A phenylalanine on a helix of the target, a DUF2267 domain-containing protein from Bradyrhizobium, sits amid a surface rich in acidic side chains. A helical minibinder of 71 residues is modelled against it. All structures and binding effects described here come from computation, not measurement.

Target sequence: MTGKKPVELLAPHARANPTLESAEAEAMFRKFMSGEFSYDEISNRPDSPAYASAEVLATILPLMIDEWLARDDMENFLIYPMLAAVDPEEEGRNWKAERTQELTKLVDHEAVEKILKLVAAARVDPPIPMDELDRIAAFWNSKLGSRGSPA

Starting binder sequence: RRRRRRRRVLRMVLRFLRRVDPREYREAKSLVRRNGDSTDVIIDILRRLVRRFPRMRDFLERLIKRFEDDD

Binder helices 1, 3 and 4 converge on that residue, target Phe77. All mutations are in the binder, and each variant is made from and compared with the parent sequence, the best design up to that point.

## Variant 1

Valine in place of Arg4, tyrosine in place of Arg11 and serine in place of Arg66 give a large predicted loss of affinity. The arginines form salt bridges with target Asp125, Glu75 and Glu132, respectively, and the variant has no reliable pose. Removing these charge pairs together may be the cause.

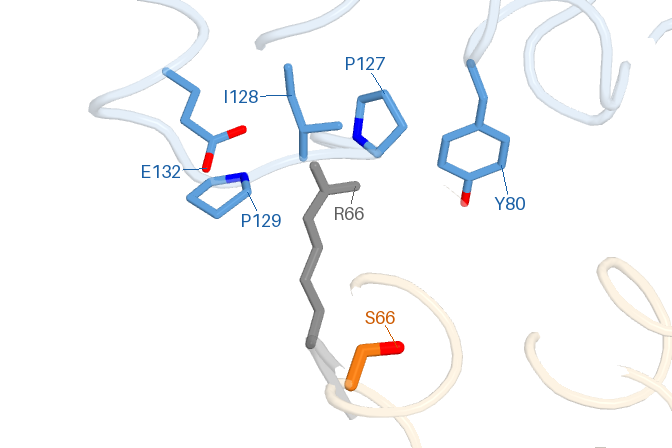
Serine in place of Arg66 near target Ile128, Pro129 and Glu132, with the old side chain gray, the new one orange and target residues blue. In every panel, a dashed line is a polar contact in that particular model; the text counts only contacts that most of the models share.

## Variant 2

With leucine in place of Met12 and tyrosine in place of Phe16, the modelled hold on the target is far looser. Both original helix 1 residues lie against target Phe77, with Met12 also reaching Tyr80 and Phe16 reaching Pro46. No dependable binding mode emerges, so the two effects cannot be separated.

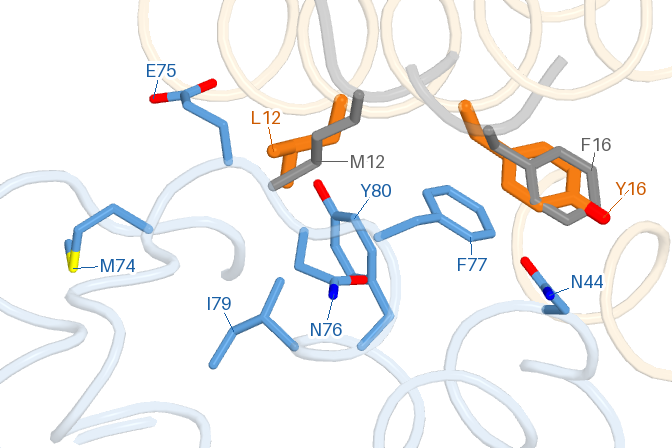
Leucine in place of Met12 and tyrosine in place of Phe16, near target Asn44, Phe77 and Tyr80.

## Variant 3

With glutamate in place of Arg19 and tryptophan in place of Phe59, the binder is predicted to bind about as before. The pose changes, however. Position 19 exchanges a hydrogen bond to target Asn44 for a salt bridge with Arg99, while Trp59 keeps target Pro46 and Phe77 but loses Tyr80. The parent sequence is retained.

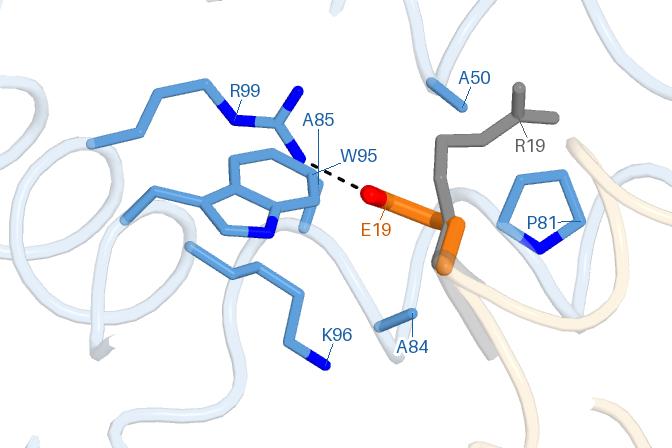
Glutamate in place of Arg19 near target Ala50, Ala84, Lys96 and Arg99, with the old binder laid onto the new pose.

## Variant 4

Lysine in place of Arg11, histidine in place of Met12 and tyrosine in place of Phe16 lower predicted affinity. Lys11 preserves the salt bridge to target Glu75. His12 adds hydrogen bonds to target Tyr80 and the Met74 backbone, and Tyr16 to the Asn44 backbone, while binder Arg4 loses Asp125. Burying a polar histidine against aromatic rings may cost more than these bonds repay.

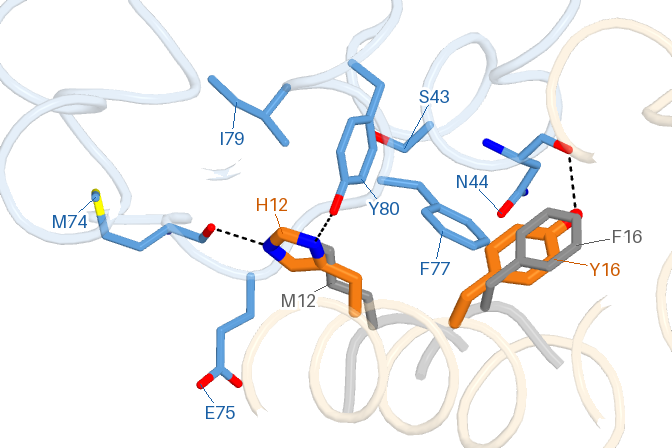
Histidine in place of Met12 and tyrosine in place of Phe16, near target Asn44, Met74, Phe77 and Tyr80.

## Variant 5

Leucine in place of Met12 and methionine in place of Leu49 loosen the computed hold. Leu12 keeps the old partners and adds target Asn76 and Ile79, and Met49 in helix 3 still meets Phe77. Elsewhere, binder Phe59 loses Pro46 and Arg4 loses Asp125, perhaps because the helices settle differently.

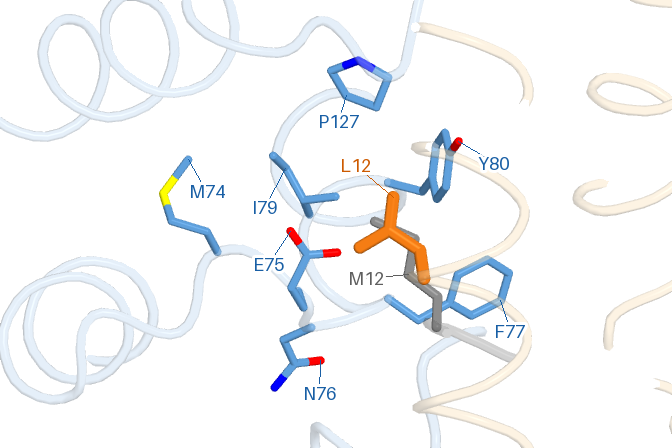
Leucine in place of Met12, near target Asn76, Phe77, Ile79 and Tyr80.

## Variant 6

With lysine in place of Arg11, leucine in place of Met12 and glutamate in place of Arg62, the binder is expected to bind less avidly. Lys11 keeps target Glu75, and Leu12 again extends to Ile79. In helix 4, position 62 trades salt bridges with target Glu90 and Glu132 for one with Lys96, and binder Arg66 slips off Ile128. Either the charge reversal or the leucine could be responsible.

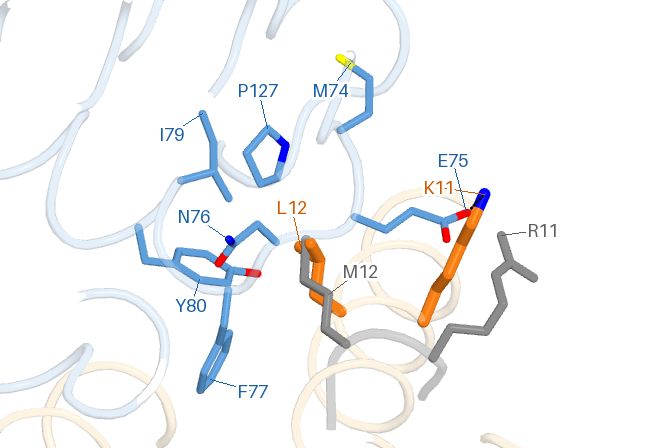
Leucine in place of Met12 and lysine in place of Arg11, near target Glu75, Phe77 and Ile79.

## Variant 7

Leucine in place of Arg8 and isoleucine in place of Leu63 raise predicted affinity. Leu8 gives up the polar bonds to target Asp125 but still rests against it and Pro127. Ile63 touches target Phe77 as well as Tyr80, and binder Met12 spreads to Asn76 and Ile79. Better nonpolar packing plausibly outweighs the lost salt bridges, including that of Arg4. Both mutations enter the parent sequence.

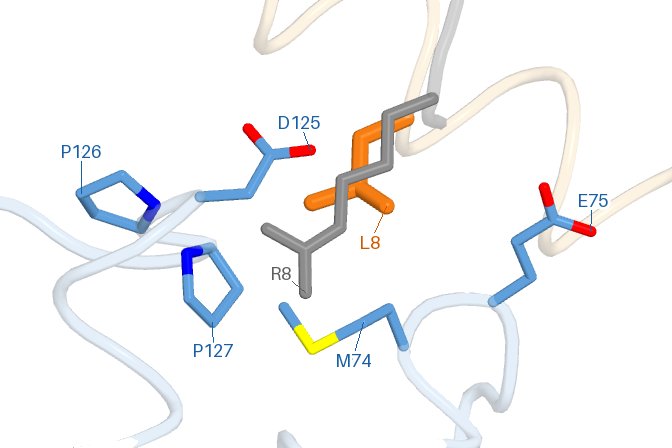
Leucine in place of Arg8, near target Glu75, Asp125 and Pro127.

## Variant 8

With methionine in place of Arg15 and phenylalanine in place of Arg66, the modelled hold is much looser. The arginines pair with target Asp73 and Glu132, respectively, which neither uncharged replacement can do. The variant cannot be placed with confidence, leaving each mutation's share unknown.

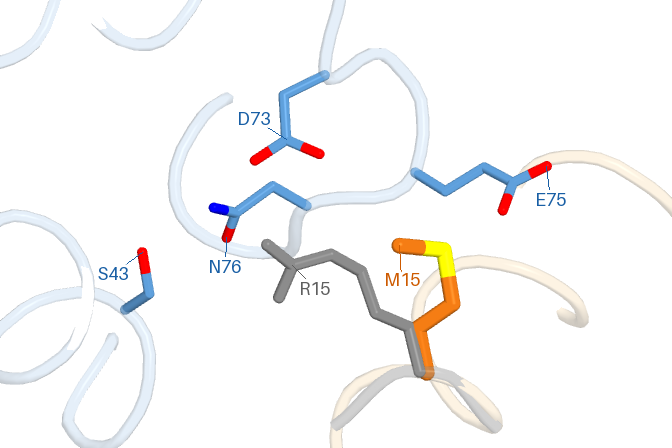
Methionine in place of Arg15 near target Asp73, Glu75 and Asn76, with the variant laid onto the earlier design's pose.

## Variant 9

With tyrosine in place of Phe16 and asparagine in place of Val20, the binder is predicted to bind more avidly. Tyr16 keeps the ring contacts with target Pro46 and Phe77 and hydrogen bonds to the Asn44 backbone. Asn20 turns a nonpolar contact with Asn44 into a hydrogen bond, and binder Arg4 regains Asp125. Both mutations are carried forward. The earlier losses with Tyr16 may therefore reflect the accompanying changes at position 12.

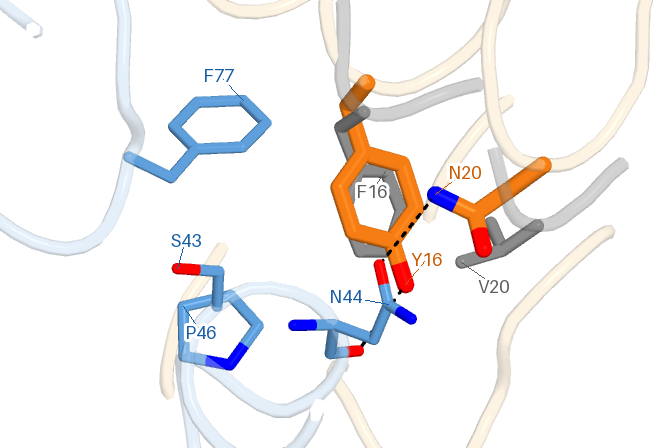
Tyrosine in place of Phe16 and asparagine in place of Val20, near target Asn44, Pro46 and Phe77.

## Variant 10

Asparagine in place of Leu8 and isoleucine in place of Val13 reduce predicted affinity. Asn8 hydrogen bonds to target Asp125 but no longer covers Pro127, whereas Ile13 meets Phe77 as valine does. The uncovered proline ring is the likelier cause.

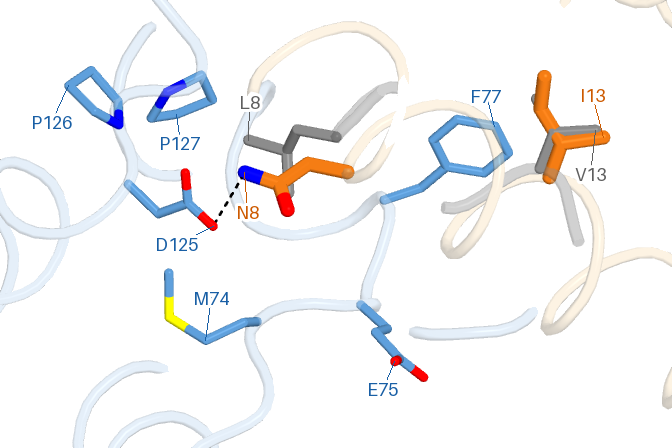
Asparagine in place of Leu8 and isoleucine in place of Val13, near target Phe77, Asp125 and Pro127.

## Variant 11

With histidine in place of Arg4, isoleucine in place of Val13 and alanine in place of Tyr25, the computed hold is firmer. His4 only grazes target Asp125, giving up the salt bridge and a hydrogen bond to the Val124 backbone. Ile13 stays on target Phe77, and position 25 in helix 2 has no lasting contact before or after. The contacts do not explain the gain. All three mutations join the parent sequence.

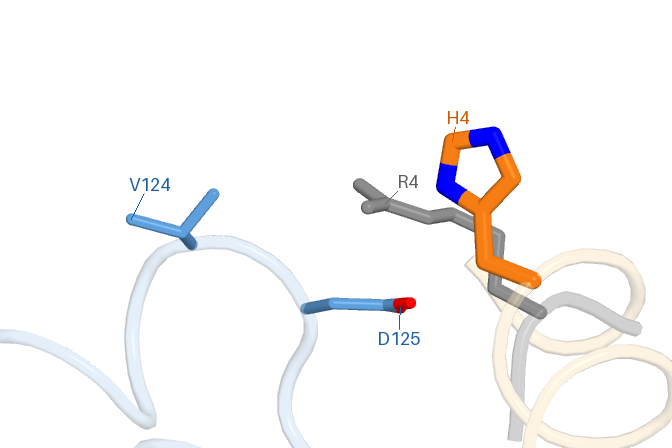
Histidine in place of Arg4, near target Val124 and Asp125.

## Variant 12

With arginine in place of His4 and alanine in place of Arg23, the binder is expected to bind much as before. Arg4 merely brushes target Val124 and Asp125, and neither residue at position 23 engages the target steadily. Both positions appear peripheral, and the parent sequence stands.

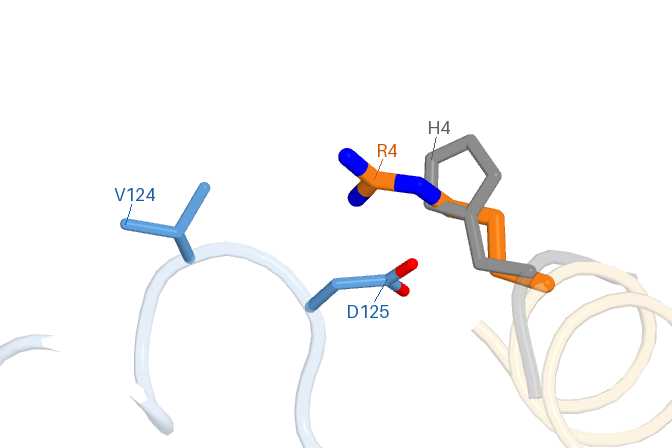
Arginine in place of His4, near target Val124 and Asp125.

## Variant 13

Arginine in place of His4, methionine in place of Phe59 and leucine in place of Arg66 leave predicted affinity about level. Arg4 remains marginal, and Met59 keeps target Pro46, Phe77 and Tyr80 while losing Asp47. Leu66 forfeits the Glu132 salt bridge but lies against target Ile128 and Pro129, which may compensate. None is adopted.

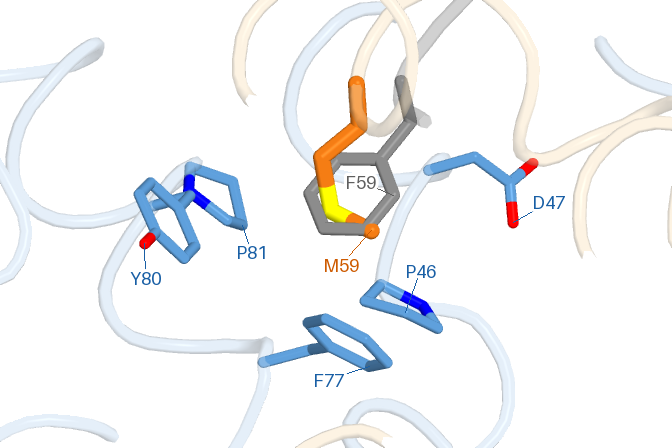
Methionine in place of Phe59, near target Pro46, Phe77 and Tyr80.

## Variant 14

With leucine in place of Met12 and glutamate in place of Asp58, the modelled hold is looser. Position 58 makes no steady contact either way, which points to the leucine. Leu12 misses target Ile79 here, but reaches it in variants 5 and 6, which also fare worse. Its branched shape may simply fit less well than flexible methionine.

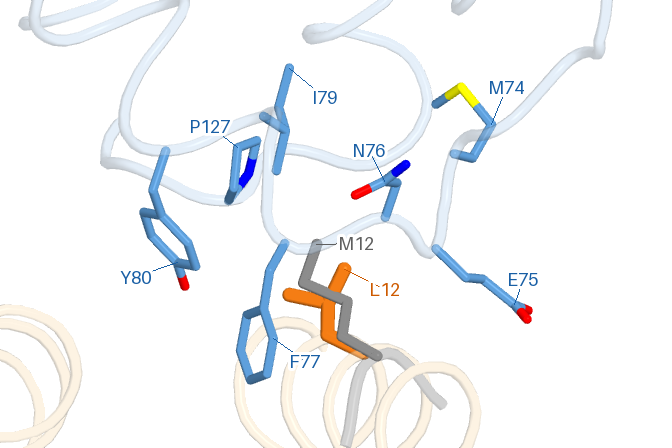
Leucine in place of Met12, near target Phe77, Ile79 and Tyr80.

## Variant 15

With serine in place of Leu8, tyrosine in place of Arg19 and phenylalanine in place of Arg55, the binder is predicted to bind far less avidly. Ser8 loses target Pro127, and Tyr19 gives up a salt bridge that the parent sequence now makes with Asp40. Phe55, in a loop, keeps target Glu21 and Arg45 but cannot pair with Glu24. These losses probably add up.

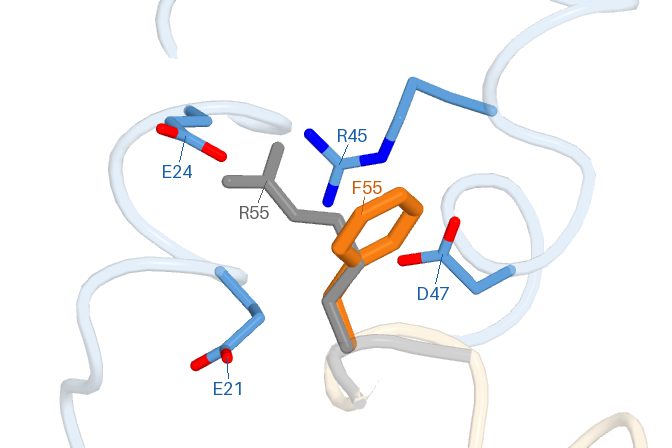
Phenylalanine in place of Arg55, near target Glu21, Glu24 and Arg45.

## Variant 16

Glycine in place of Arg55 and glutamate in place of Asp58 give a predicted loss of affinity. Glycine abandons target Glu21, Glu24 and Arg45, and although Glu58 pairs with target Lys96, binder Tyr16 and Asn20 lose their hydrogen bonds to Asn44. Arg55 may thus steady this side of the interface, despite the like charge of target Arg45.

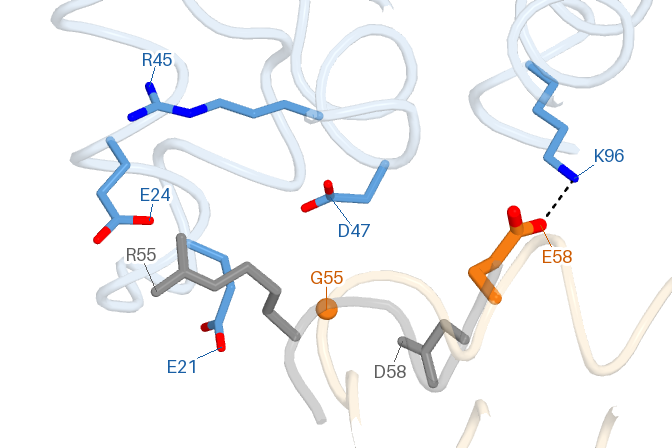
Glycine in place of Arg55 and glutamate in place of Asp58, near target Glu21, Glu24, Arg45 and Lys96.

## Variant 17

With arginine in place of His4 and leucine in place of Met12, the computed hold is far looser. Arg4 stays at the fringe, and Leu12 misses target Ile79. Binder Asn20, Leu49 and Arg55 also lose Asn44, Phe77 and Arg45, respectively. Since Arg4 is tolerated in variants 12 and 13, the leucine is the stronger suspect.

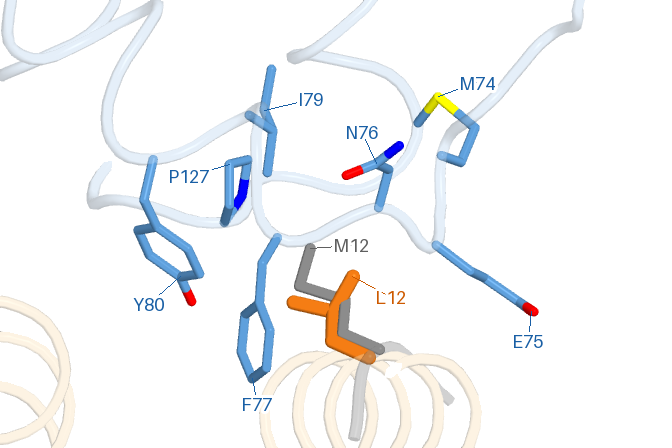
Leucine in place of Met12, near target Glu75, Phe77, Ile79 and Tyr80.

## What the predictions favor

Variant 11 is the best design overall, with a confidently modelled interface and far better predicted binding than the start. It carries His4, Leu8, Ile13, Tyr16, Asn20, Ala25 and Ile63.

Final binder sequence: RRRHRRRLVLRMILRYLRRNDPREAREAKSLVRRNGDSTDVIIDILRRLVRRFPRMRDFLERIIKRFEDDD

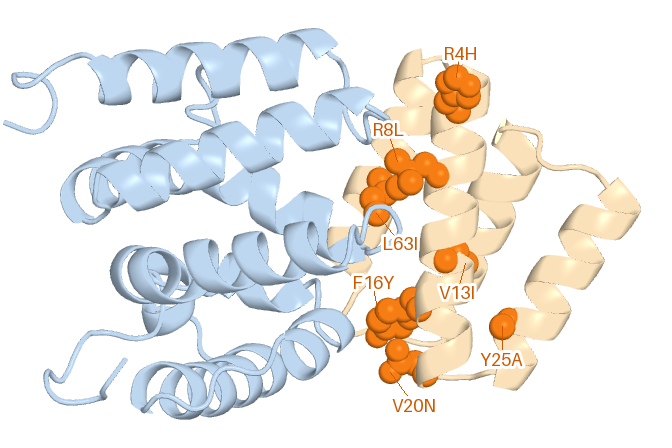
The whole final complex, with the target pale blue, the binder pale orange and side chains that differ from the start as orange spheres.

The predictions favor a nonpolar enclosure of target Phe77 and Tyr80, built from binder Met12, Ile13, Tyr16, Leu49, Phe59 and Ile63. Methionine is preferred at position 12, where every variant with leucine or histidine fares worse, although neither is tested alone. Position 59 appears to tolerate methionine too. Position 8 suits leucine against target Pro127, while positions 16 and 20 suit side chains that hydrogen bond to target Asn44.

Around this core, the best design keeps arginines at positions 11, 15, 19, 55 and 66, facing target Glu75, Asp73, Asp40, Glu24 and Glu132, respectively. Leucine appears acceptable at position 66, and the salt bridge from position 4 seems dispensable. The predictions argue against removing several rim arginines at once, placing small polar residues at position 8, or replacing Met12.